Client: What surface of the target, the protein NrdI, does this binder cover?

Consultant: It covers a patch made largely of loops, with aromatic side chains amid polar and charged ones. Every structure and outcome here is computed, and none has been confirmed by experiment.

Client: Here is the target sequence: MLIAYDSKTGNVKRFINKLKLPAVQIEEQMTIEEPYVLITYTTGFGQIPERVSSFLKKNAQNLVGVAASGNRNWGEKFAKSADLIADHYNVPVISKFELSGTFGDVERFKQEVSRVAAY

And this is the starting binder: SLRELKRKVEKLLRENEEFVEGLSPGAREEMFREIEEFENKIEYIPEEDFDREIRSSMGRLKKIVSPYNSEEETIRFLSPLQDIFIIHHDKLLQ

Predicted starting complex, target first:
């Protein structure tokens, strides 16, 4: 399963490095031609980052799930970008994690991705 | 550098002058103390401890400022502040 990600502060990048799975950071002109899971960060008020939103407009057809980094200090806005993407594109939320993620967060993500890949 | 970090934090504080002035003098002093303490220690926080340290610091700041502000106002100020620190620490690791 291909992982597409974006990272503002390095948190998602560090989570990606812990996964040891094939991953690509999204780019403006990128087109993904295979099923993929998106890992994103959450902006200020729980919003979808603009780079991620623009990417998804061009790449929605192969999106199969979404995960997001957040901070539990933000309460109801914790990793809200994942919920917004999931609702808009009709895909499951694979997981939410804090900051760069714990070892347990990595293991849970891998388990959920395996389930999505199996259909 | 620490000077560059302090400059970015000062810019954020100026951009949020109404939020800052809305705090009591005591809460304002506590907020500034917490920010300065984190600025001074950030280069010494190892990678494996940073998530705990930044989460704890933002939690303390939230506790200091939340009596004077809505949840929205609090997040609008603290989220960019957290980003400044995380980006700065990430650069130190490189």
């Amino acid at each position: 399963m291909l992982i597409a990600y974006d990272s503002k502060t390095g948190n998602v990048k560090r989570f990606i490095n812990k996964l040891k799975l094939p991953a690509v950071q999204i780019e403006e002109q990128m087109t993904i031609e295979e099923p993929y899971v998106l890992i994103t960060y959450t902006t200020g008020f729980g919003q979808i980052p603009e780079r991620v939103s623009s990417f998804l407009k061009k790449n929605a057809q192969n999106l199969v799930g979404v995960a997001a980094s957040g901070n539990r200090n933000w309460g109801e806005k914790f990793a809200k970008s994942a919920d917004l993407i999931a609702d808009h594109y009709n895909v499951p939320v694979i997981s939410k994690f804090e900051l760069s993620g714990t070892f347990g967060d990595v293991e849970r993500f891998k388990q959920e991705v395996s389930r999505v890949a199996a259909y | 550098s620490l000077r560059e970090l302090k400059r970015k934090v000062e810019k954020l504080l100026r951009e949020n002058e109404e939020f800052v002035e809305g705090l009591s003098p005591g809460a304002r002093e506590e907020m500034f103390r917490e920010i300065e303490e984190f600025e001074n220690k950030i280069e010494y926080i190892p990678e494996e401890d940073f998530d705990r340290e930044i989460r704890s610091s933002m939690g303390r700041l939230k506790k200091i400022v939340s009596p004077y502000n809505s949840e929205e106002e609090t997040i609008r100020f603290l989220s960019p502040l957290q980003d400044i620190f995380i980006i700065h620490h990430d650069k130190l690791l490189q």

How do they meet?

Consultant: The binder uses its fourth and fifth helices. The fourth lies against the target's Asn73 and its stretch from Glu98 to Ser100. The fifth runs from the target's Phe45, past Trp74, to Lys8, Thr9 and Arg14. Each round makes a substitution in the working design, the best so far, and is judged against it.

Client: What does I75M do?

Consultant: Predicted binding is reduced, so the starting sequence remains the working design. The binder's Ile75, in the fifth helix, rests against the target's Trp74 and Lys77. Methionine keeps those contacts and also reaches Gly44 and Phe45. The wider reach doesn't explain the loss, though a flexible chain may cost more to hold in place than compact, branched isoleucine.

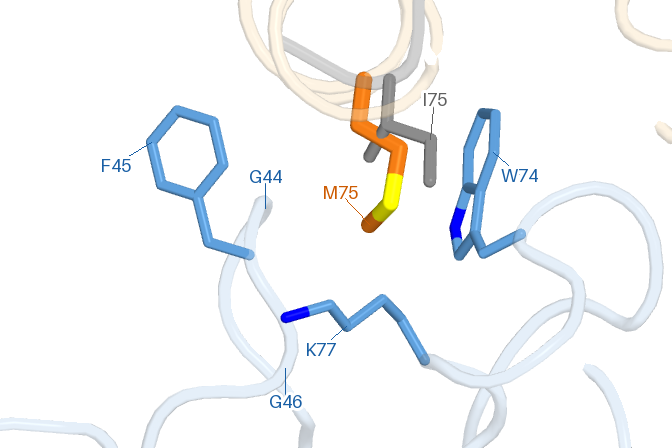
I75M beside the target's Gly44, Phe45, Trp74 and Lys77, with the old side chain in gray, the new one in orange and target residues in blue. Here and below, any dashes link polar atoms that lie close in one sampled model; a bond that most other predictions lack is treated as absent in the text.

Client: And N69H?

Consultant: This improves predicted binding, and His69 joins the working design. The position is in a binder loop, where neither asparagine nor histidine touches the target consistently. Elsewhere, the binder's Gln82 stops leaning on the target's Trp74. The contacts don't account for the gain, which may be indirect.

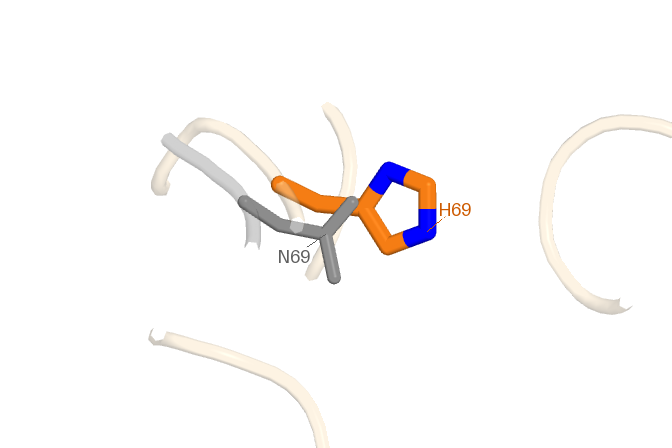
N69H, with no target residue near enough to be drawn.

Client: How does R55Y fare?

Consultant: Predicted binding is reduced, and arginine stays. The binder's Arg55, in the fourth helix, lies against the target's Glu98 and forms a salt bridge with it. Tyrosine keeps a backbone hydrogen bond to the target's Asn73 and settles against that residue, but leaves Glu98. A neutral ring probably cannot make up for the lost charge pairing.

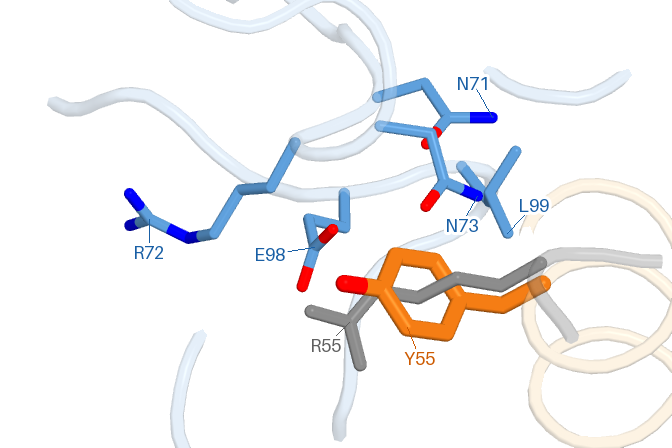
R55Y near the target's Asn73, Glu98 and Leu99.

Client: What about L78A?

Consultant: The round ends with reduced predicted binding, so it is set aside. The binder's Leu78, in the fifth helix, sits against the target's Trp74. Alanine still touches the ring, but a lone methyl group presumably covers much less of it.

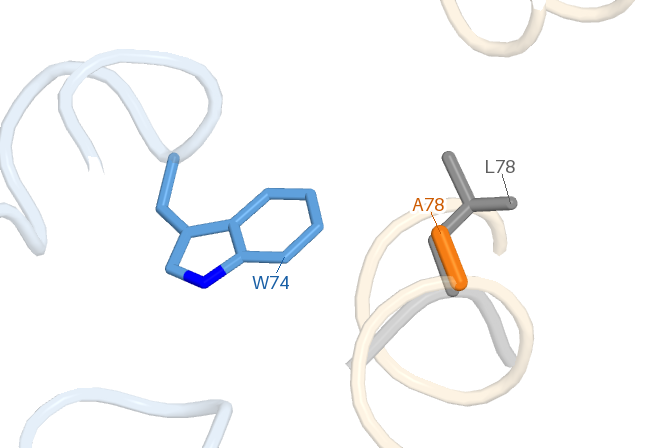
L78A next to the target's Trp74.

Client: What happens with S79N?

Consultant: Predicted binding is essentially unchanged, and the working design keeps serine. The binder's Ser79 also touches the target's Trp74. Asparagine retains that contact, adds a hydrogen bond to the tryptophan and reaches Gly44. A polar group gives up bonds to water on entering an interface, which may be why the addition brings no clear gain.

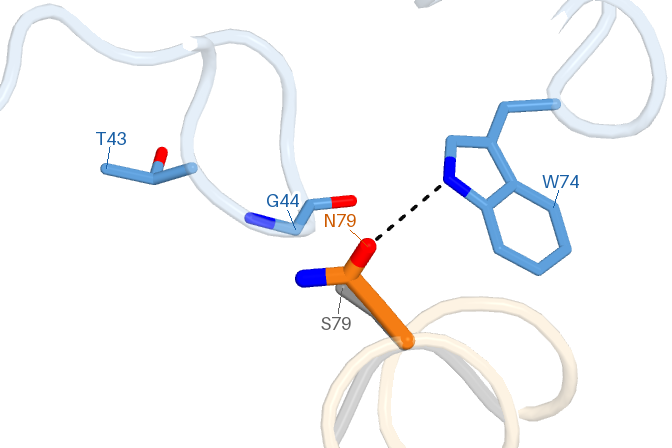
S79N with the target's Thr43, Gly44 and Trp74.

Client: And L78V?

Consultant: Valine reduces predicted binding and isn't carried forward. Like leucine and alanine, it contacts the target's Trp74, so simply touching the ring is not enough. Both shorter side chains may lack leucine's reach, and valine is also less comfortable in a helix.

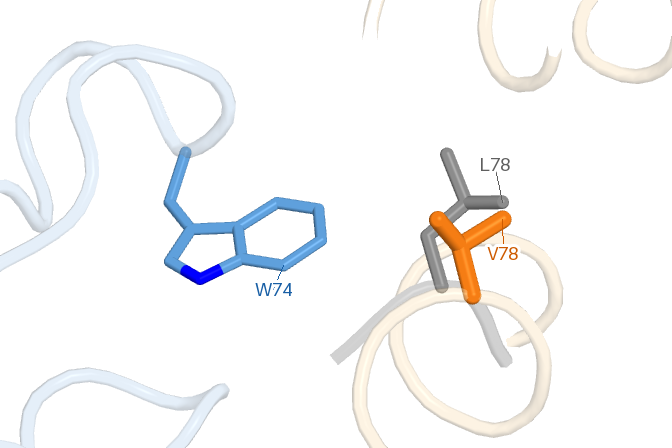
L78V alongside the target's Trp74.

Client: What comes of D51H?

Consultant: Predicted binding is greatly reduced, so aspartate stays. The binder's Asp51, in the fourth helix, touches the target's Leu99 and hydrogen bonds to Ser100, including its backbone. With histidine, the prediction finds no reliable placement for the binder, so there are no new contacts to read. A small carboxylate suits a loop offering hydrogen bond donors, and a bulkier ring probably cannot reproduce that fit.

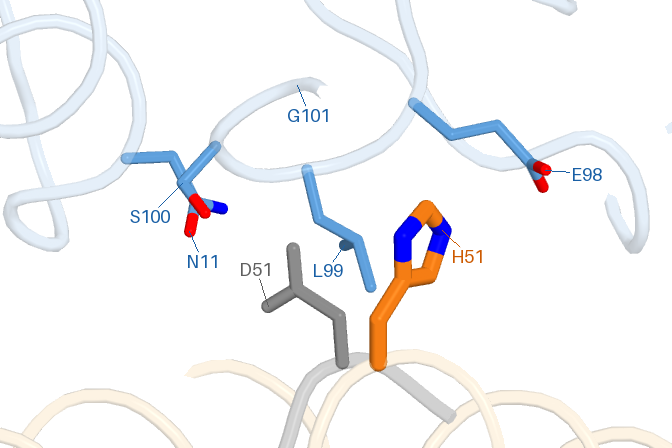
D51H by the target's Glu98, Leu99, Ser100 and Gly101.

Client: How about L78Y?

Consultant: It greatly reduces predicted binding and is dropped. Where leucine rests on the target's Trp74, tyrosine leaves the whole binding arrangement uncertain. Its ring may be too large for the space. Together with alanine and valine, this suggests a site that needs about the size and shape of leucine.

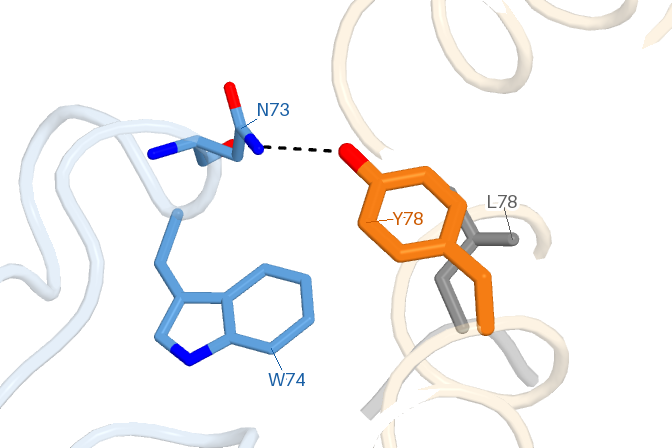
L78Y near the target's Asn73 and Trp74.

Client: What does D51I give?

Consultant: Again predicted binding is greatly reduced, and the working design stands. Isoleucine might seem a good neighbor for the target's Leu99, but its side chain cannot make aspartate's hydrogen bonds to Ser100, and no trustworthy complex emerges. As with histidine, losing the carboxylate is the likely cause.

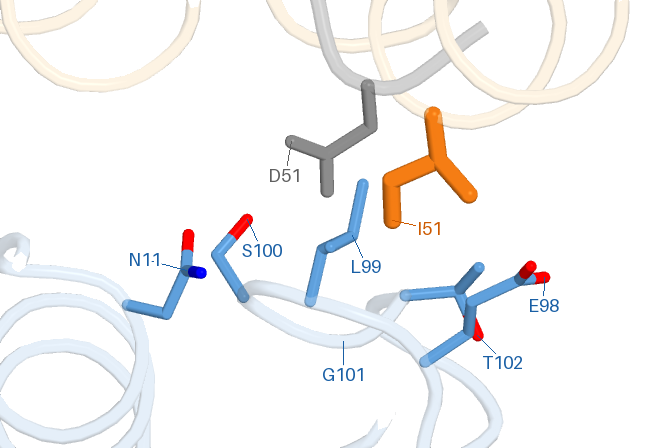
D51I facing the target's Leu99, Ser100 and Gly101.

Client: And H89L?

Consultant: Predicted binding is improved, and Leu89 is carried forward alongside His69. Neither histidine nor leucine at this fifth-helix position keeps contact with the target. The new contacts arise on the binder's fourth helix, where Ile54 meets the target's Leu99 and Met58 meets Trp74. Leucine may alter how the binder's helices sit together, though that is an inference.

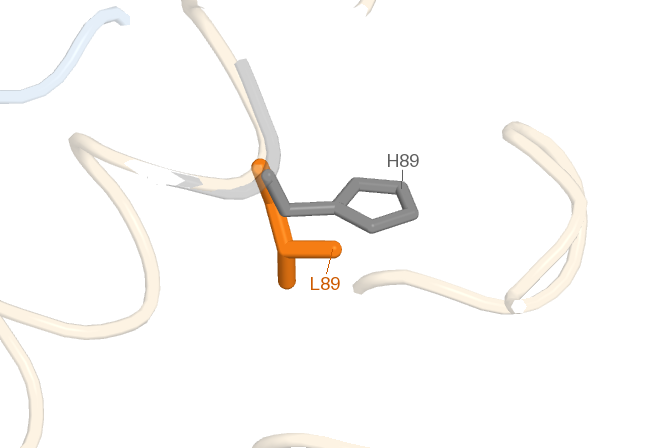
H89L, which has no target residue close enough to show.

Client: What is the effect of D83N?

Consultant: Predicted binding is reduced, so we keep Asp83. This fifth-helix aspartate forms a salt bridge with the target's Lys8 and touches Thr9. Asparagine has nearly the same shape and still touches Thr9, but the salt bridge is gone. That points to the negative charge as the useful feature.

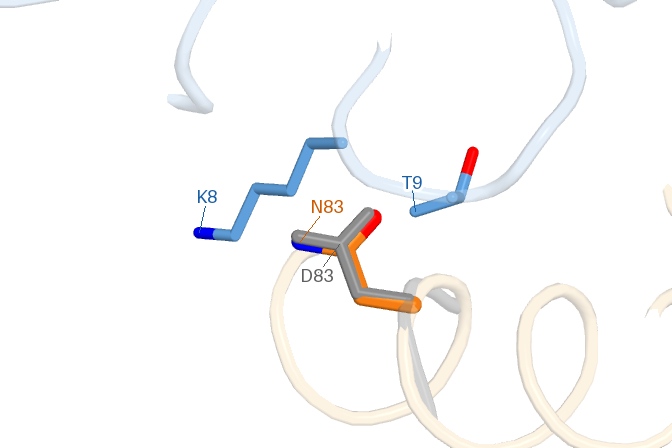
D83N beside the target's Lys8 and Thr9.

Client: And I86L?

Consultant: Here predicted binding is improved, and Leu86 enters the working design. Both isomers contact the target's Thr9 and Asn11, while a helical turn away the binder's Asp90 gains contact with Thr9 and Gly10. Leucine branches farther from the backbone and favors helices, so it may let this end of the fifth helix settle closer to the target.

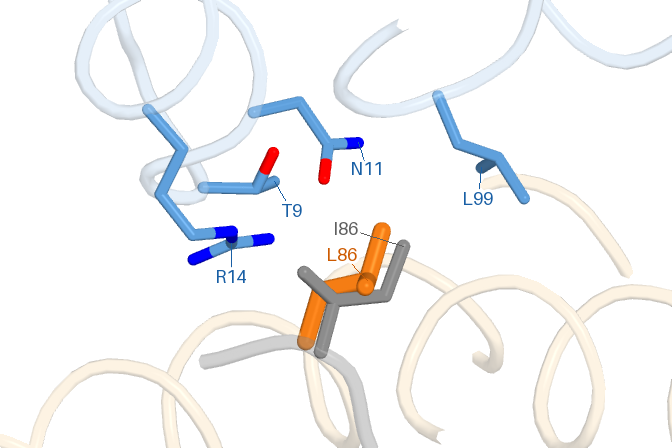
I86L among the target's Thr9, Asn11, Arg14 and Leu99.

Client: What about D51S?

Consultant: Predicted binding is greatly reduced, and serine is not adopted. It still touches the target's Leu99 and hydrogen bonds to Ser100, but loses aspartate's bond to the Ser100 backbone and its snug contact with that residue. Farther off, the binder's Met58 and Ser79 leave the target's Trp74, and the binder's Asp90 leaves Thr9. Since a ring, a hydrocarbon and a small hydroxyl all fall well short, the carboxylate appears to anchor the wider interface.

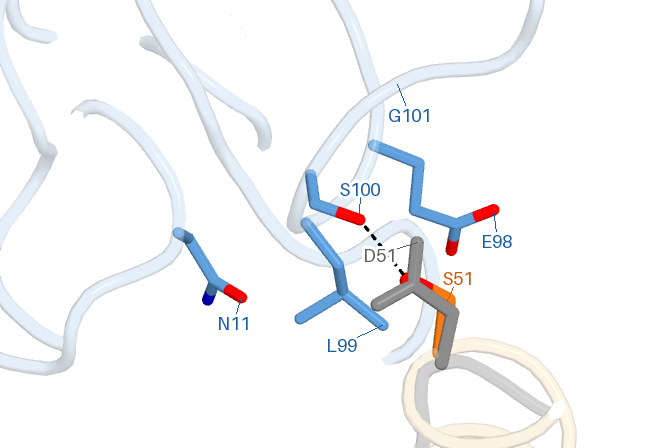
D51S with the target's Leu99, Ser100 and Gly101.

Client: How does P80S turn out?

Consultant: It improves predicted binding, so Ser80 is kept. Neither residue has lasting contact with the target, but proline lacks the backbone hydrogen a helix uses for bonding, and replacing it may relax the fifth helix. The binder's Glu71 now touches the target's Phe45, and its Arg76 hydrogen bonds to Gln47. Meanwhile the binder's Gln82 loses a contact it had regained with the target's Trp74, and its Asp90 leaves Gly10.

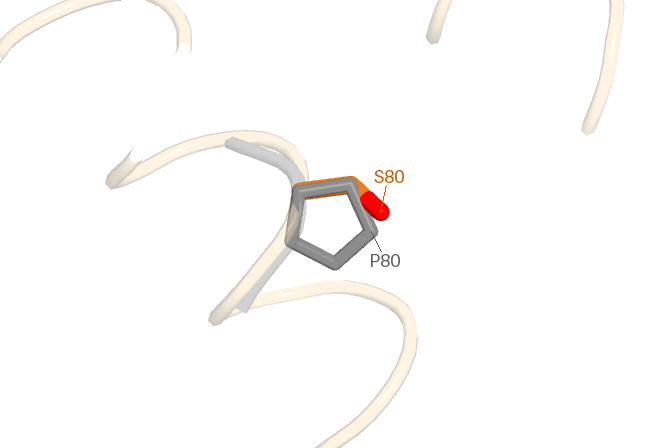
P80S, with no target residue within drawing range.

Client: What does D90Y do?

Consultant: Predicted binding is about unchanged, and Asp90 remains. Aspartate touches the target's Thr9 and forms a salt bridge with Arg14. Tyrosine gives up that bridge, spreads across Thr9, Gly10, Asn11 and Arg14, and hydrogen bonds to Asn11. The binder's Glu47 now pairs with the target's Arg14 instead, so the gains and the loss may roughly cancel.

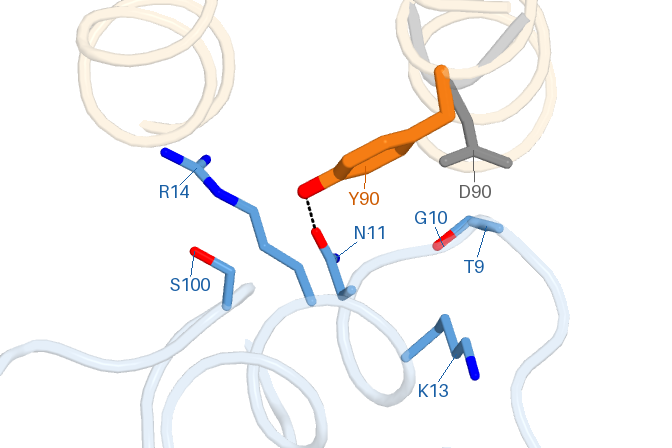
D90Y against the target's Thr9, Gly10, Asn11 and Arg14.

Client: And D83E?

Consultant: This leaves predicted binding more or less unchanged, so the working design retains aspartate. Glutamate preserves the salt bridge to the target's Lys8 and the contact with Thr9, lies closer against Lys8 and hydrogen bonds to Thr43. The binder's Ser79, Ile87 and Asp90 also gain contacts, without clear benefit. Set beside asparagine, this suggests that charge matters more than length here.

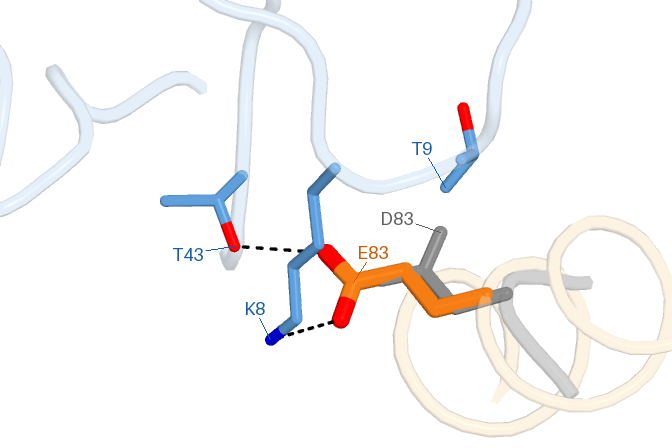
D83E near the target's Lys8, Thr9 and Thr43.

Client: What happens with M58N?

Consultant: Predicted binding is greatly reduced, and methionine stays. The binder's Met58, in the fourth helix, lies against the target's Trp74. Asparagine still touches the ring and adds a hydrogen bond to Asn73. Elsewhere the binder's Arg76 loses its bond to the target's Gln47, while its Glu47 and Asp90 gain contact with the target's Arg14 and Gly10, respectively. A short polar amide is probably a poor replacement for methionine's long nonpolar chain beside tryptophan.

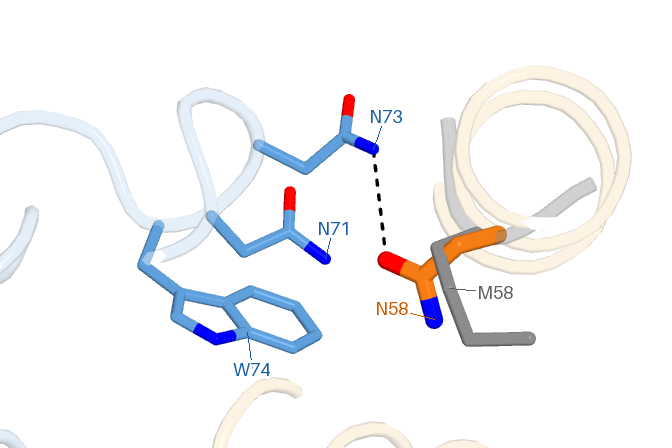
M58N with the target's Asn71, Asn73 and Trp74.

Client: Which design comes out best overall?

Consultant: It carries N69H+P80S+I86L+H89L, and its predicted binding is greatly improved over the start, with a confidently modelled interface. Of those substitutions, only Leu86 steadily touches the target.

Its sequence is: SLRELKRKVEKLLRENEEFVEGLSPGAREEMFREIEEFENKIEYIPEEDFDREIRSSMGRLKKIVSPYHSEEETIRFLSSLQDIFLIHLDKLLQ

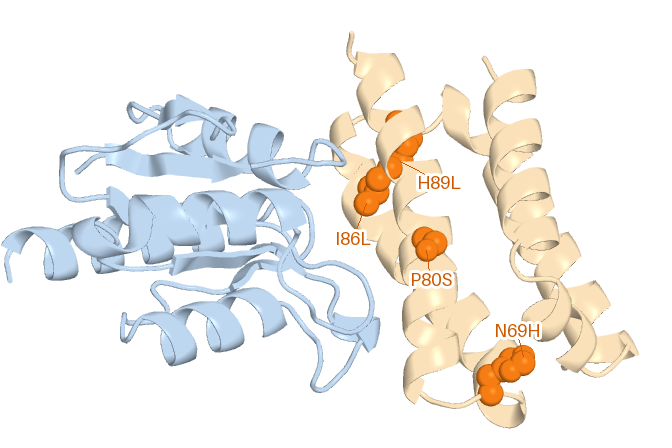
The final complex, with the target in pale blue, the binder in pale orange and side chains that differ from the start as orange spheres.

Client: So what does this target want from a binder?

Consultant: The predictions favor aspartate at binder position 51, bonded to the target's Ser100, and nonpolar side chains around the target's Trp74: methionine at 58, isoleucine at 75 and leucine at 78. They favor complementary charges, with the binder's Arg55 facing the target's Glu98 and either acidic residue at 83 facing Lys8. Leucine at 86 suits the target's Thr9 and Asn11, while 79 tolerates asparagine and 90 tolerates tyrosine. Away from direct contact, they prefer His69, Ser80 and Leu89 in the binder.

They argue against replacing Asp51, shrinking or enlarging Leu78, putting a short polar residue at 58, or removing the charge at 55 or 83. Extra contacts alone are no reason to expect better binding.